# Substitutions in a minibinder against a Burkholderiales porin

The surface this binder covers on its target, a porin from Burkholderiales, combines a helical N-terminal segment with the face of a β-sheet. The sheet presents mostly aromatic and aliphatic side chains, with some polar and charged groups among them. The binder is a 79-residue miniprotein of three helices.

Target sequence: MREAIYKANVATLLGLFASGYGVAYADEFTGQYLATANLSTQTRLEPSLNNRVTANYAPSWMKGNFDFRIEQYTENSYHGVDNAMVRERKLEEQINYNYPLTEKIYATVGILHHNNFTFTDNYYWGVAGLVWNGDILPDTNLTSGVLAEKRNAGGRVFYDFSATLERRFLRKYGAFAAAHIYENLGESDITPTHKREFEVGVNYYPNKRYFAGISYFYHQQVGDPTDRFSMVKLKLGLNF

Starting binder: SKTAKELAEEILSEAESRLEESASSSSSSSSSLWRAVRAAMFAIVAKGVLRKIDEDDEDFNTPESVAFLEFLKPLYDAS

Predicted structure:
């Protein structure tokens, strides 16, 4: 009874927070819809698609803010003794709380829910870490971070070390380069999780609301020559 | 077809209904708590869009805004 009453009270408070107070109190809200088509350079006829909604909500009555991500995507994988291609359909939903430590550094903590509709599988990740963001030159921005991630059942803590550098030019263009280095500590229940991901591209910003982009993405699992691929990514974005 | 405002109002109304249902429930499962968090996320997004529509009038009721909201509606309906 006490636990059920506590959880009902938490749901009530969350409902009041979300439904009654968000935008009405001079809060800041931004959002983005991003559509991405991923074209494998290895298999030109097997594109994958990502649809992502992100938002940031900064209540005027607190120092921290919230990031939301809802992303539906497809992924091509090979399974079974015949190495048959399967098109997996996935949904990720994430909420993070961000707390500013300095003008350029914030701590983040959050939960990610992953659902694989093709194999009827889902799990949660806990996420926590530090992010640095700042201009290193007037037209050049660097975002860098270290996140620790852990699945709710079994499994290891994974670290995601990331950096993204963007340089704006000709007022409406941004060239960028991004890297992710994923490492796990301790025993691995899966094959080595020493992933490296790199992306370079150009975005076009005709105005504040829309952008379009093209990039080259490279993935490798270090120590596994069969888990290496590249893609061309075509992006269309809408900012709110 | 529906306008962006009509779609956002539908999403907000359903999200608020699910939040009210969760608040009256005595369920203690992790999935019931996540459903409440998810409904709160959709309510915040829908409210944010409605605020932007109020600020930008006819310019915000665009095919792009409709596409955005039509992407969101099936996702929360599937929950």
């Amino acid at each position: 009874m006490r636990e059920a009453i506590y959880k009902a009270n938490v749901a009530t408070l969350l409902g009041l927070f979300a439904s009654g107070y968000g935008v009405a109190y001079a809060d800041e809200f931004t959002g983005q819809y991003l559509a991405t088509a991923n074209l494998s350079t290895q298999t030109r006829l097997e594109p994958s698609l990502n649809n992502r909604v992100t938002a940031n909500y900064a209540p005027s009555w607190m120092k921290g803010n919230f990031d939301f991500r809802i992303e539906q995507y497809t992924e091509n994988s090979y399974h079974g003794v015949d190495n048959a291609m399967v098109r997996e359909r996935k949904l990720e939903e994430q909420i993070n709380y961000n707390y500013p430590l300095t003008e350029k550094i914030y701590a983040t903590v959050g939960i990610l829910h992953h659902n694989n509709f093709t194999f009827t599988d889902n799990y949660y990740w806990g996420v926590a870490g530090l992010v640095w963001n700042g201009d290193i030159l007037p037209d050049t921005n660097l975002t860098s971070g270290v996140l620790a991630e852990k699945r709710n059942a079994g499994g290891r803590v994974f670290y995601d070390f990331s950096a993204t550098l963007e340089r704006r030019f000709l007022r409406k263009y941004g060239a960028f380069a991004a890297a992710h280095i994923y490492e796990n500590l301790g025993e691995s229940d899966i094959t080595p999780t020493h992933k490296r991901e790199f992306e370079v591209g150009v975005n076009y910003y005709p105005n504040k609301r829309y952008f379009a982009g093209i990039s080259y993405f490279y993935h490798q699992q270090v120590g596994d020559p069969t888990d290496r691929f590249s893609m061309v990514k075509l992006k269309l974005g809408l900012n709110f | 077809s529906k306008t962006a405002k009509e779609l956002a109002e539908e999403i907000l109304s359903e999200a608020e209904s699910r939040l009210e249902e969760s608040a009256s429930s005595s369920s203690s499962s992790s999935s019931s708590l996540w459903r409440a968090v998810r409904a709160a996320m959709f309510a915040i997004v829908a409210k944010g869009v409605l605020r932007k529509i109020d600020e930008d009038d006819e310019d915000f009721n665009t095919p792009e805004s409709v596409a955005f909201l039509e992407f969101l509606k099936p996702l929360y309906d599937a929950s």

All structures and binding effects described here are computed, and none has been measured at the bench. Each variant is built on the running best and compared with it, beginning with the starting binder.

## T62M

Binder T62 lies in the loop before helix 3, where it grazes target Y210. With methionine there, predicted affinity is essentially unchanged. The longer side chain finds no lasting partner, which suggests that extra reach is of little use here, and threonine stays.

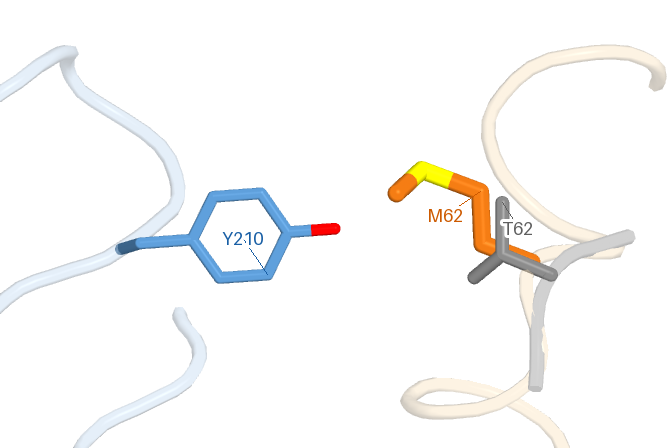
T62M beside target Y210, with the old side chain in gray, the new one in orange and target residues in blue. These views use one predicted model apiece and draw its polar contacts as dashes; only those that persist from model to model count as bonds in the text.

## L75M

On binder helix 3, L75 rests against target Q72. Methionine leaves the modelled interaction about as strong as before. It spreads across target I70, E71 and Q72, and binder F68 picks up target L238, but the wider contact brings no evident benefit. The substitution is not kept.

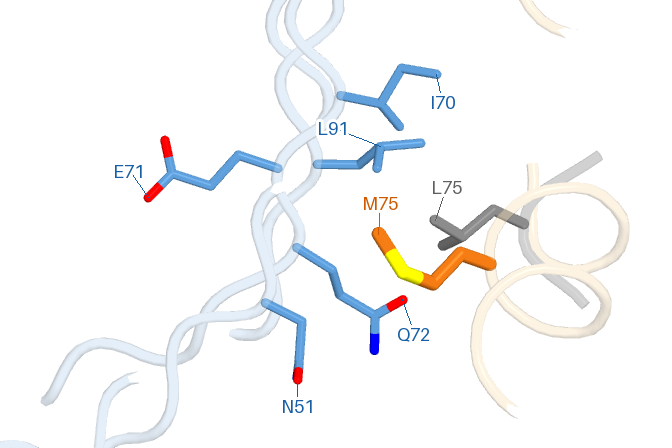
L75M among target N51, I70, E71, Q72 and L91.

## L75A

Alanine removes most of the leucine side chain that meets target Q72. Predicted binding holds about level. A75 only skims target I70, L91 and E93, while binder A78 gains a contact with target F117. Since both a longer and a shorter side chain are tolerated, position 75 probably contributes little. Leucine remains.

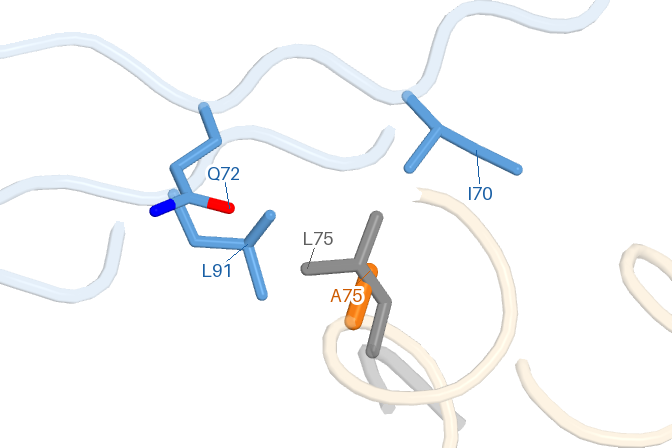
L75A with target I70, Q72 and L91.

## S28R

Binder S28, in the loop between helices 1 and 2, hydrogen-bonds through its backbone to target K7. Changing it to arginine makes no appreciable difference to predicted affinity. The bond persists, as a main-chain interaction can, and arginine adds contact with target A4, while binder F60 loses target R209. The starting design is still the running best.

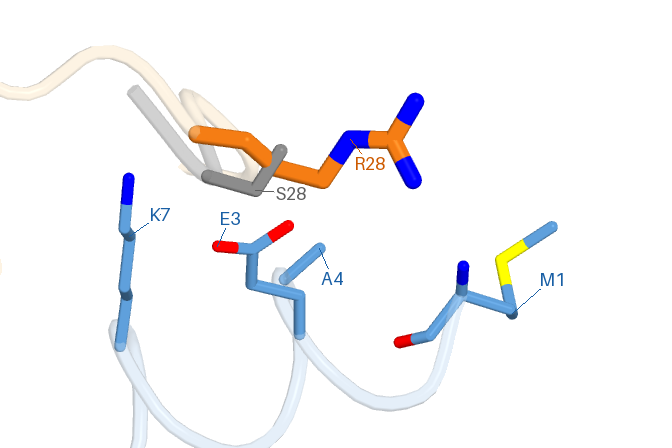
S28R near target M1, E3, A4 and K7.

## F68M

The binder's F68, on helix 3, sits against a hydrophobic patch formed by target Y33, V53 and F240. With methionine in its place, the modelled interaction gets much stronger.

M68 keeps the same partners, and binder L72, a turn along the helix, now reaches target I70. A flexible thioether side chain may fit this patch more comfortably than a rigid ring, letting the helix settle onto the sheet. This variant becomes the running best.

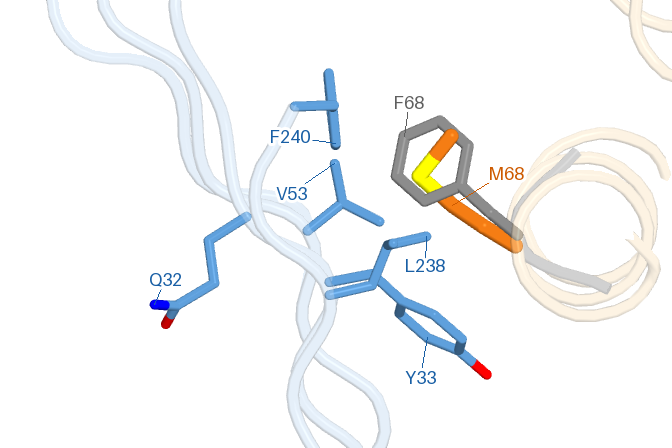
Binder F68M with target Q32, Y33, V53, L238 and F240.

## S22H+R51K+L75A

Binder S22, on helix 1, brushes target A11. R51, on helix 2, hydrogen-bonds to the backbone of target A24 and D27, and L75 lies against target Q72 and L91. Together, the three substitutions leave predicted affinity about where it was.

H22 has no consistent partner, K51 bonds to the backbone of target Y25 and D27, and A75 makes only glancing contacts. Binder V45 also gains contact with target F68. Lysine appears able to stand in for arginine as a donor to backbone carbonyls, though opposing effects could be cancelling. The set is not carried forward.

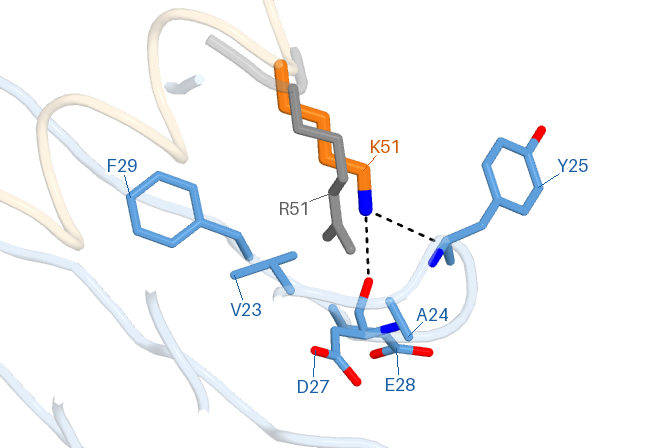
R51K beside target V23, A24, Y25, D27, E28 and F29.

## M41V+A43L+L72D

On binder helix 2, M41 contacts target F68, I70 and E93, and A43 just reaches target A18. On helix 3, L72 covers target V53 and I70. This combination is predicted to diminish binding severely and is dropped.

The variant cannot be placed reliably on the target, so there are no new contacts to read. Aspartate would put a charge against a nonpolar patch, valine would shorten the reach of position 41, and leucine might crowd the target's helical segment. Any of these could be responsible.

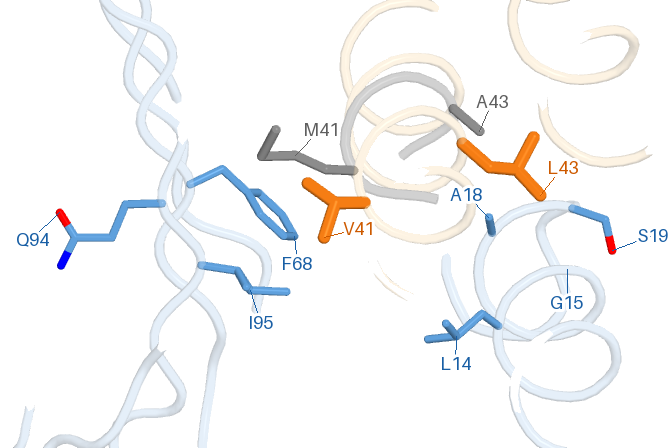
M41V and A43L laid onto the earlier design's pose, with target residues including A18, S19, F68 and I95.

## V37L+V45I+R51K

All three sites are on binder helix 2. V37 touches target L14 and I95, V45 lightly meets target F29, A55 and F68, and R51 bonds to the backbone of target A24 and D27. Predicted affinity increases, and all three substitutions enter the running best.

I45 now sits firmly against target F68, L37 only grazes target I95, and K51 retains the bond to target D27. Binder L19 loses target G15, and binder K47 loses its bond to target S19. Isoleucine filling a small gap is a plausible explanation, but no variant isolates it.

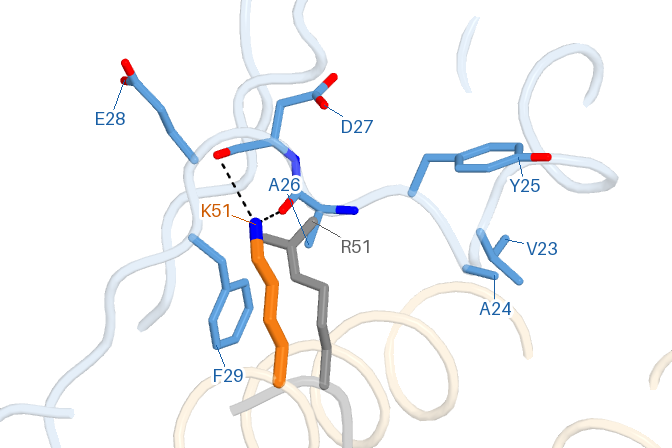
R51K alongside the target segment from V23 to F29.

## I45Y

Tyrosine replaces the binder isoleucine that rests on target F68. The modelled interaction gets far weaker, so I45 stays.

Y45 contacts target F29, V53 and A55 instead. Although the binder gains contacts with the target's N-terminal segment, its helix 3 suffers: M68 loses target V53, F71 loses target Q72, and L72 loses target I70. The large ring probably competes with that helix for room on the sheet.

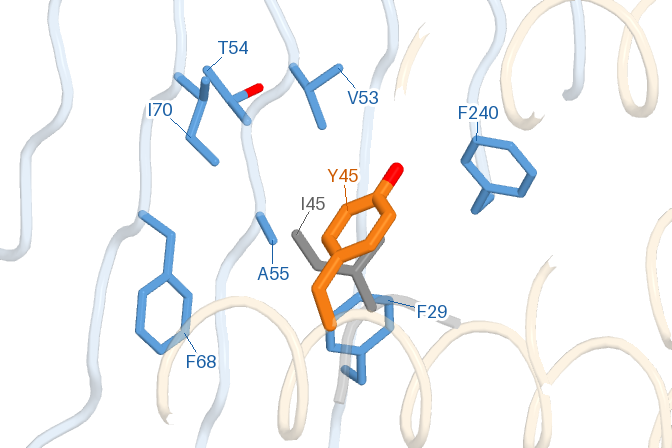
I45Y among target residues including F29, V53, A55, F68 and I70.

## L37F

Binder L37 makes only marginal contact with target I95. Phenylalanine has no clear effect on predicted binding. The ring reaches target V10 and L14, and binder L19 and K47 regain target G15 and S19, respectively. All these gains are on the target's N-terminal segment, where added contact may count for little. Leucine is retained.

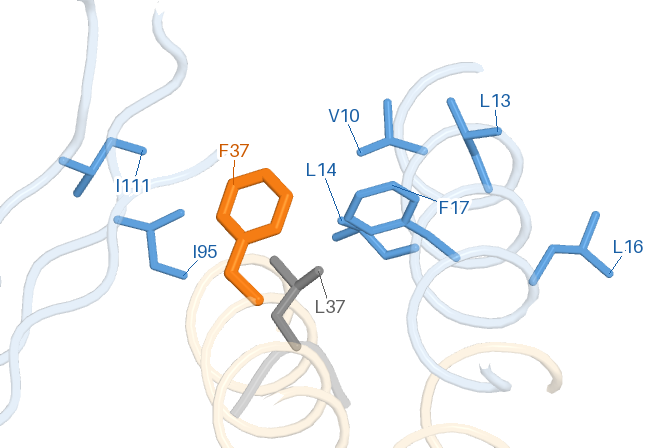
L37F with target residues including V10, L13, L14 and I95.

## T62F

This variant puts an aromatic ring at binder T62, on the fringe of target Y210. The modelled interaction is about equally strong. Two rings might stack, but F62 makes no more contact with the tyrosine than threonine does, and the running best is unchanged.

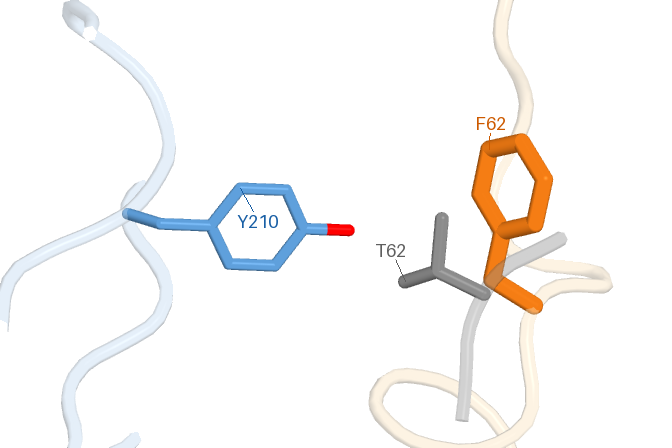
T62F next to target Y210.

## L33R+G48I+S65E

On binder helix 2, L33 has no persistent target contact and G48 lies just within reach of target F29. S65, on helix 3, skims target L238. Predicted affinity decreases sharply, and the set is discarded.

No dependable bound arrangement emerges. Isoleucine may not fit where glycine faces the sheet, but the two new charges could also contribute, and this variant cannot separate them.

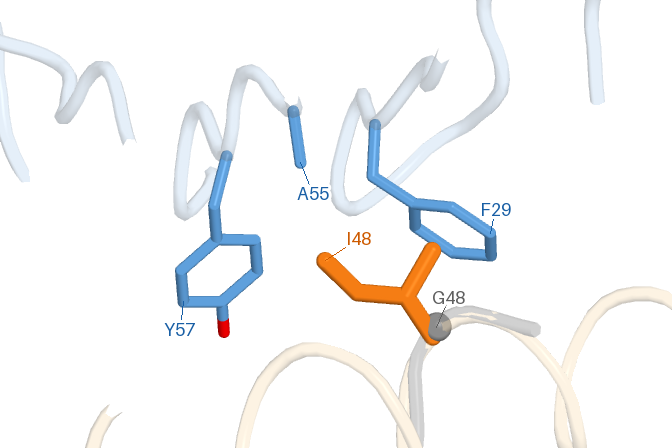
G48I with target F29, A55 and Y57.

## M41I

Binder M41 spans target F68, I70 and I95. Isoleucine, similar in size and also hydrophobic, is predicted to diminish binding greatly.

I41 keeps target F68 and I70 but misses I95. Its neighbours on helix 2 lose contacts too: W34 with target E93, I44 with target Y57, and I45 with target F68. Gains on the target's N-terminal segment do not compensate. The site seems to need methionine's unbranched reach, which would also fit the earlier variant containing valine. M41 stays.

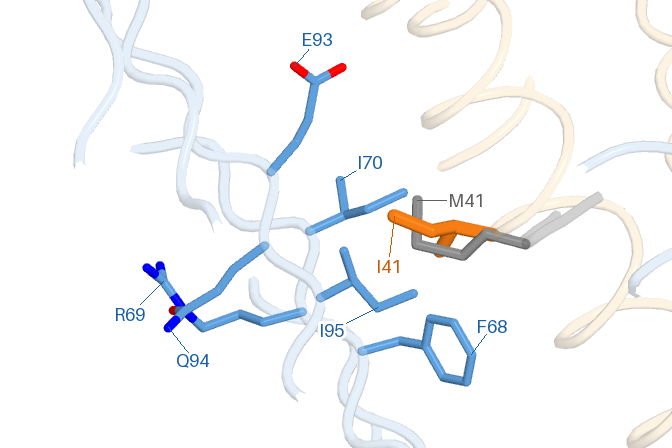
M41I against target F68, R69, I70, E93, Q94 and I95.

## G48W

Binder G48, in slight contact with target F29, is replaced on its own by the largest side chain. The modelled interaction becomes much weaker, and the binder has no well-defined position on the target. Glycine probably lets helix 2 approach the sheet closely, leaving no space for an indole, and perhaps none for the earlier isoleucine. Glycine is kept.

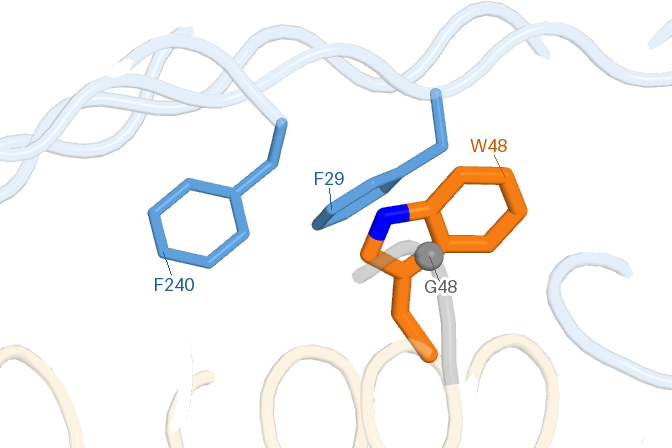
G48W with target F29 and F240.

## I44F

Binder I44, a helical turn from G48, nestles against target Y57 and F68. With phenylalanine, predicted affinity decreases by a large margin, and isoleucine is retained.

F44 keeps both partners and adds target F17 and F29, while binder F71 loses target Y33. These contacts do not explain so large a drop, although the ring may be accommodated only with strain.

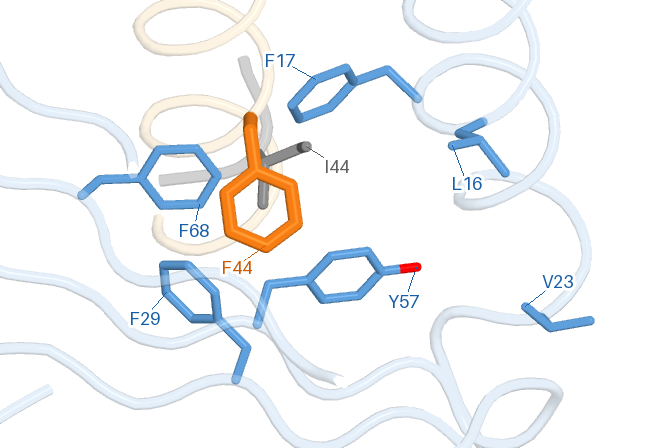
I44F among target L16, F17, V23, F29, Y57 and F68.

## F60W

Binder F60, in the loop between helices 2 and 3, leans on target R209. Tryptophan is predicted to boost binding, and this variant becomes the running best.

W60 lies against target F240, while binder E58 now contacts target R209 and forms a salt bridge with it. Binder L19 also meets target F17. The likely benefit is a better pairing of partners, with the indole on an aromatic surface and a carboxylate at the arginine.

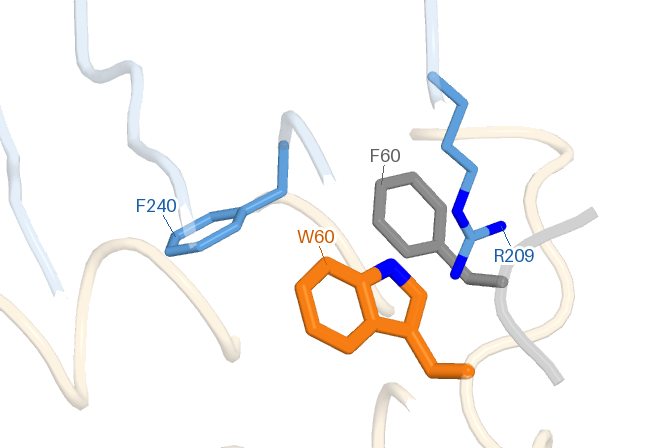
F60W with target R209 and F240.

## F42W

On binder helix 2, F42 rests on target I70. The modelled interaction gets weaker with tryptophan, so the substitution is not kept.

W42 still contacts target I70, and binder F71 and L75 gain target Y33 and Q72, respectively. However, binder L19 loses target F17, E58 fits less closely against target R209, and E64 loses its hydrogen bond to target Y210. The larger ring may shift the binder enough to disturb distant contacts.

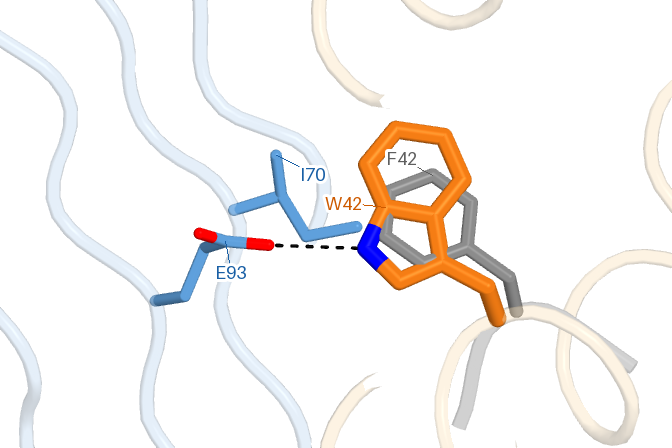
F42W beside target I70 and E93.

## The final design: V37L+V45I+R51K+F60W+F68M

The best design overall: SKTAKELAEEILSEAESRLEESASSSSSSSSSLWRALRAAMFAIIAKGVLKKIDEDDEDWNTPESVAMLEFLKPLYDAS

Its predicted affinity is much higher than that of the starting binder, and its interface is modelled with confidence.

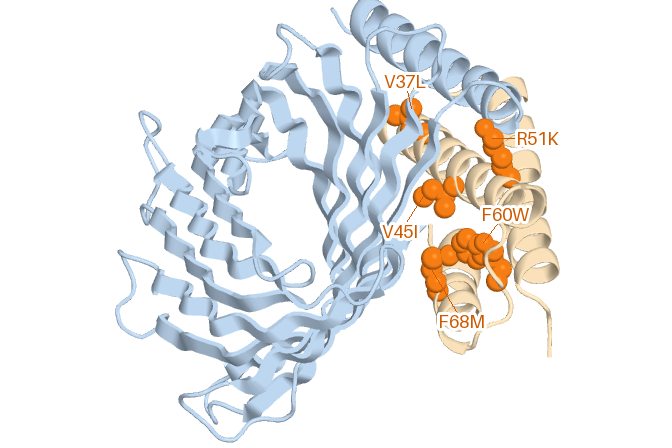
The final complex, with the target in pale blue, the binder in pale orange and side chains that differ from the start as orange spheres.

## What this target wants from a binder

The predictions favor a closely fitted hydrophobic face on binder helix 2, set against target Y57, F68, I70 and I95. That means unbranched methionine at 41, phenylalanine at 42, isoleucine at 44, a compact aliphatic residue such as isoleucine at 45, and glycine at 48. On helix 3, they favor methionine over phenylalanine at 68, facing target Y33, V53 and F240, with nonpolar L72 alongside. In the preceding loop, they favor tryptophan at 60 against target F240, accompanied by a salt bridge from binder E58 to target R209.

Around this core, binder W34 lies on target I95, I111, H113 and Y124, binder R38 pairs with target E93, and binder K47, K51 and K52 hydrogen-bond to the target backbone. Of these, only position 51 is varied, and both arginine and lysine make such bonds. Binder positions 28, 37, 62 and 75 tolerate the changes tried with little predicted effect when altered alone.

The predictions argue against β-branching at binder position 41, tryptophan at 42, aromatic rings at 44 or 45, and bulk at 48. A charge at 72 is also suspect, though it appears only in a combination. On this surface, side chains that fit the available space fare better in the models than those that simply touch more of the target.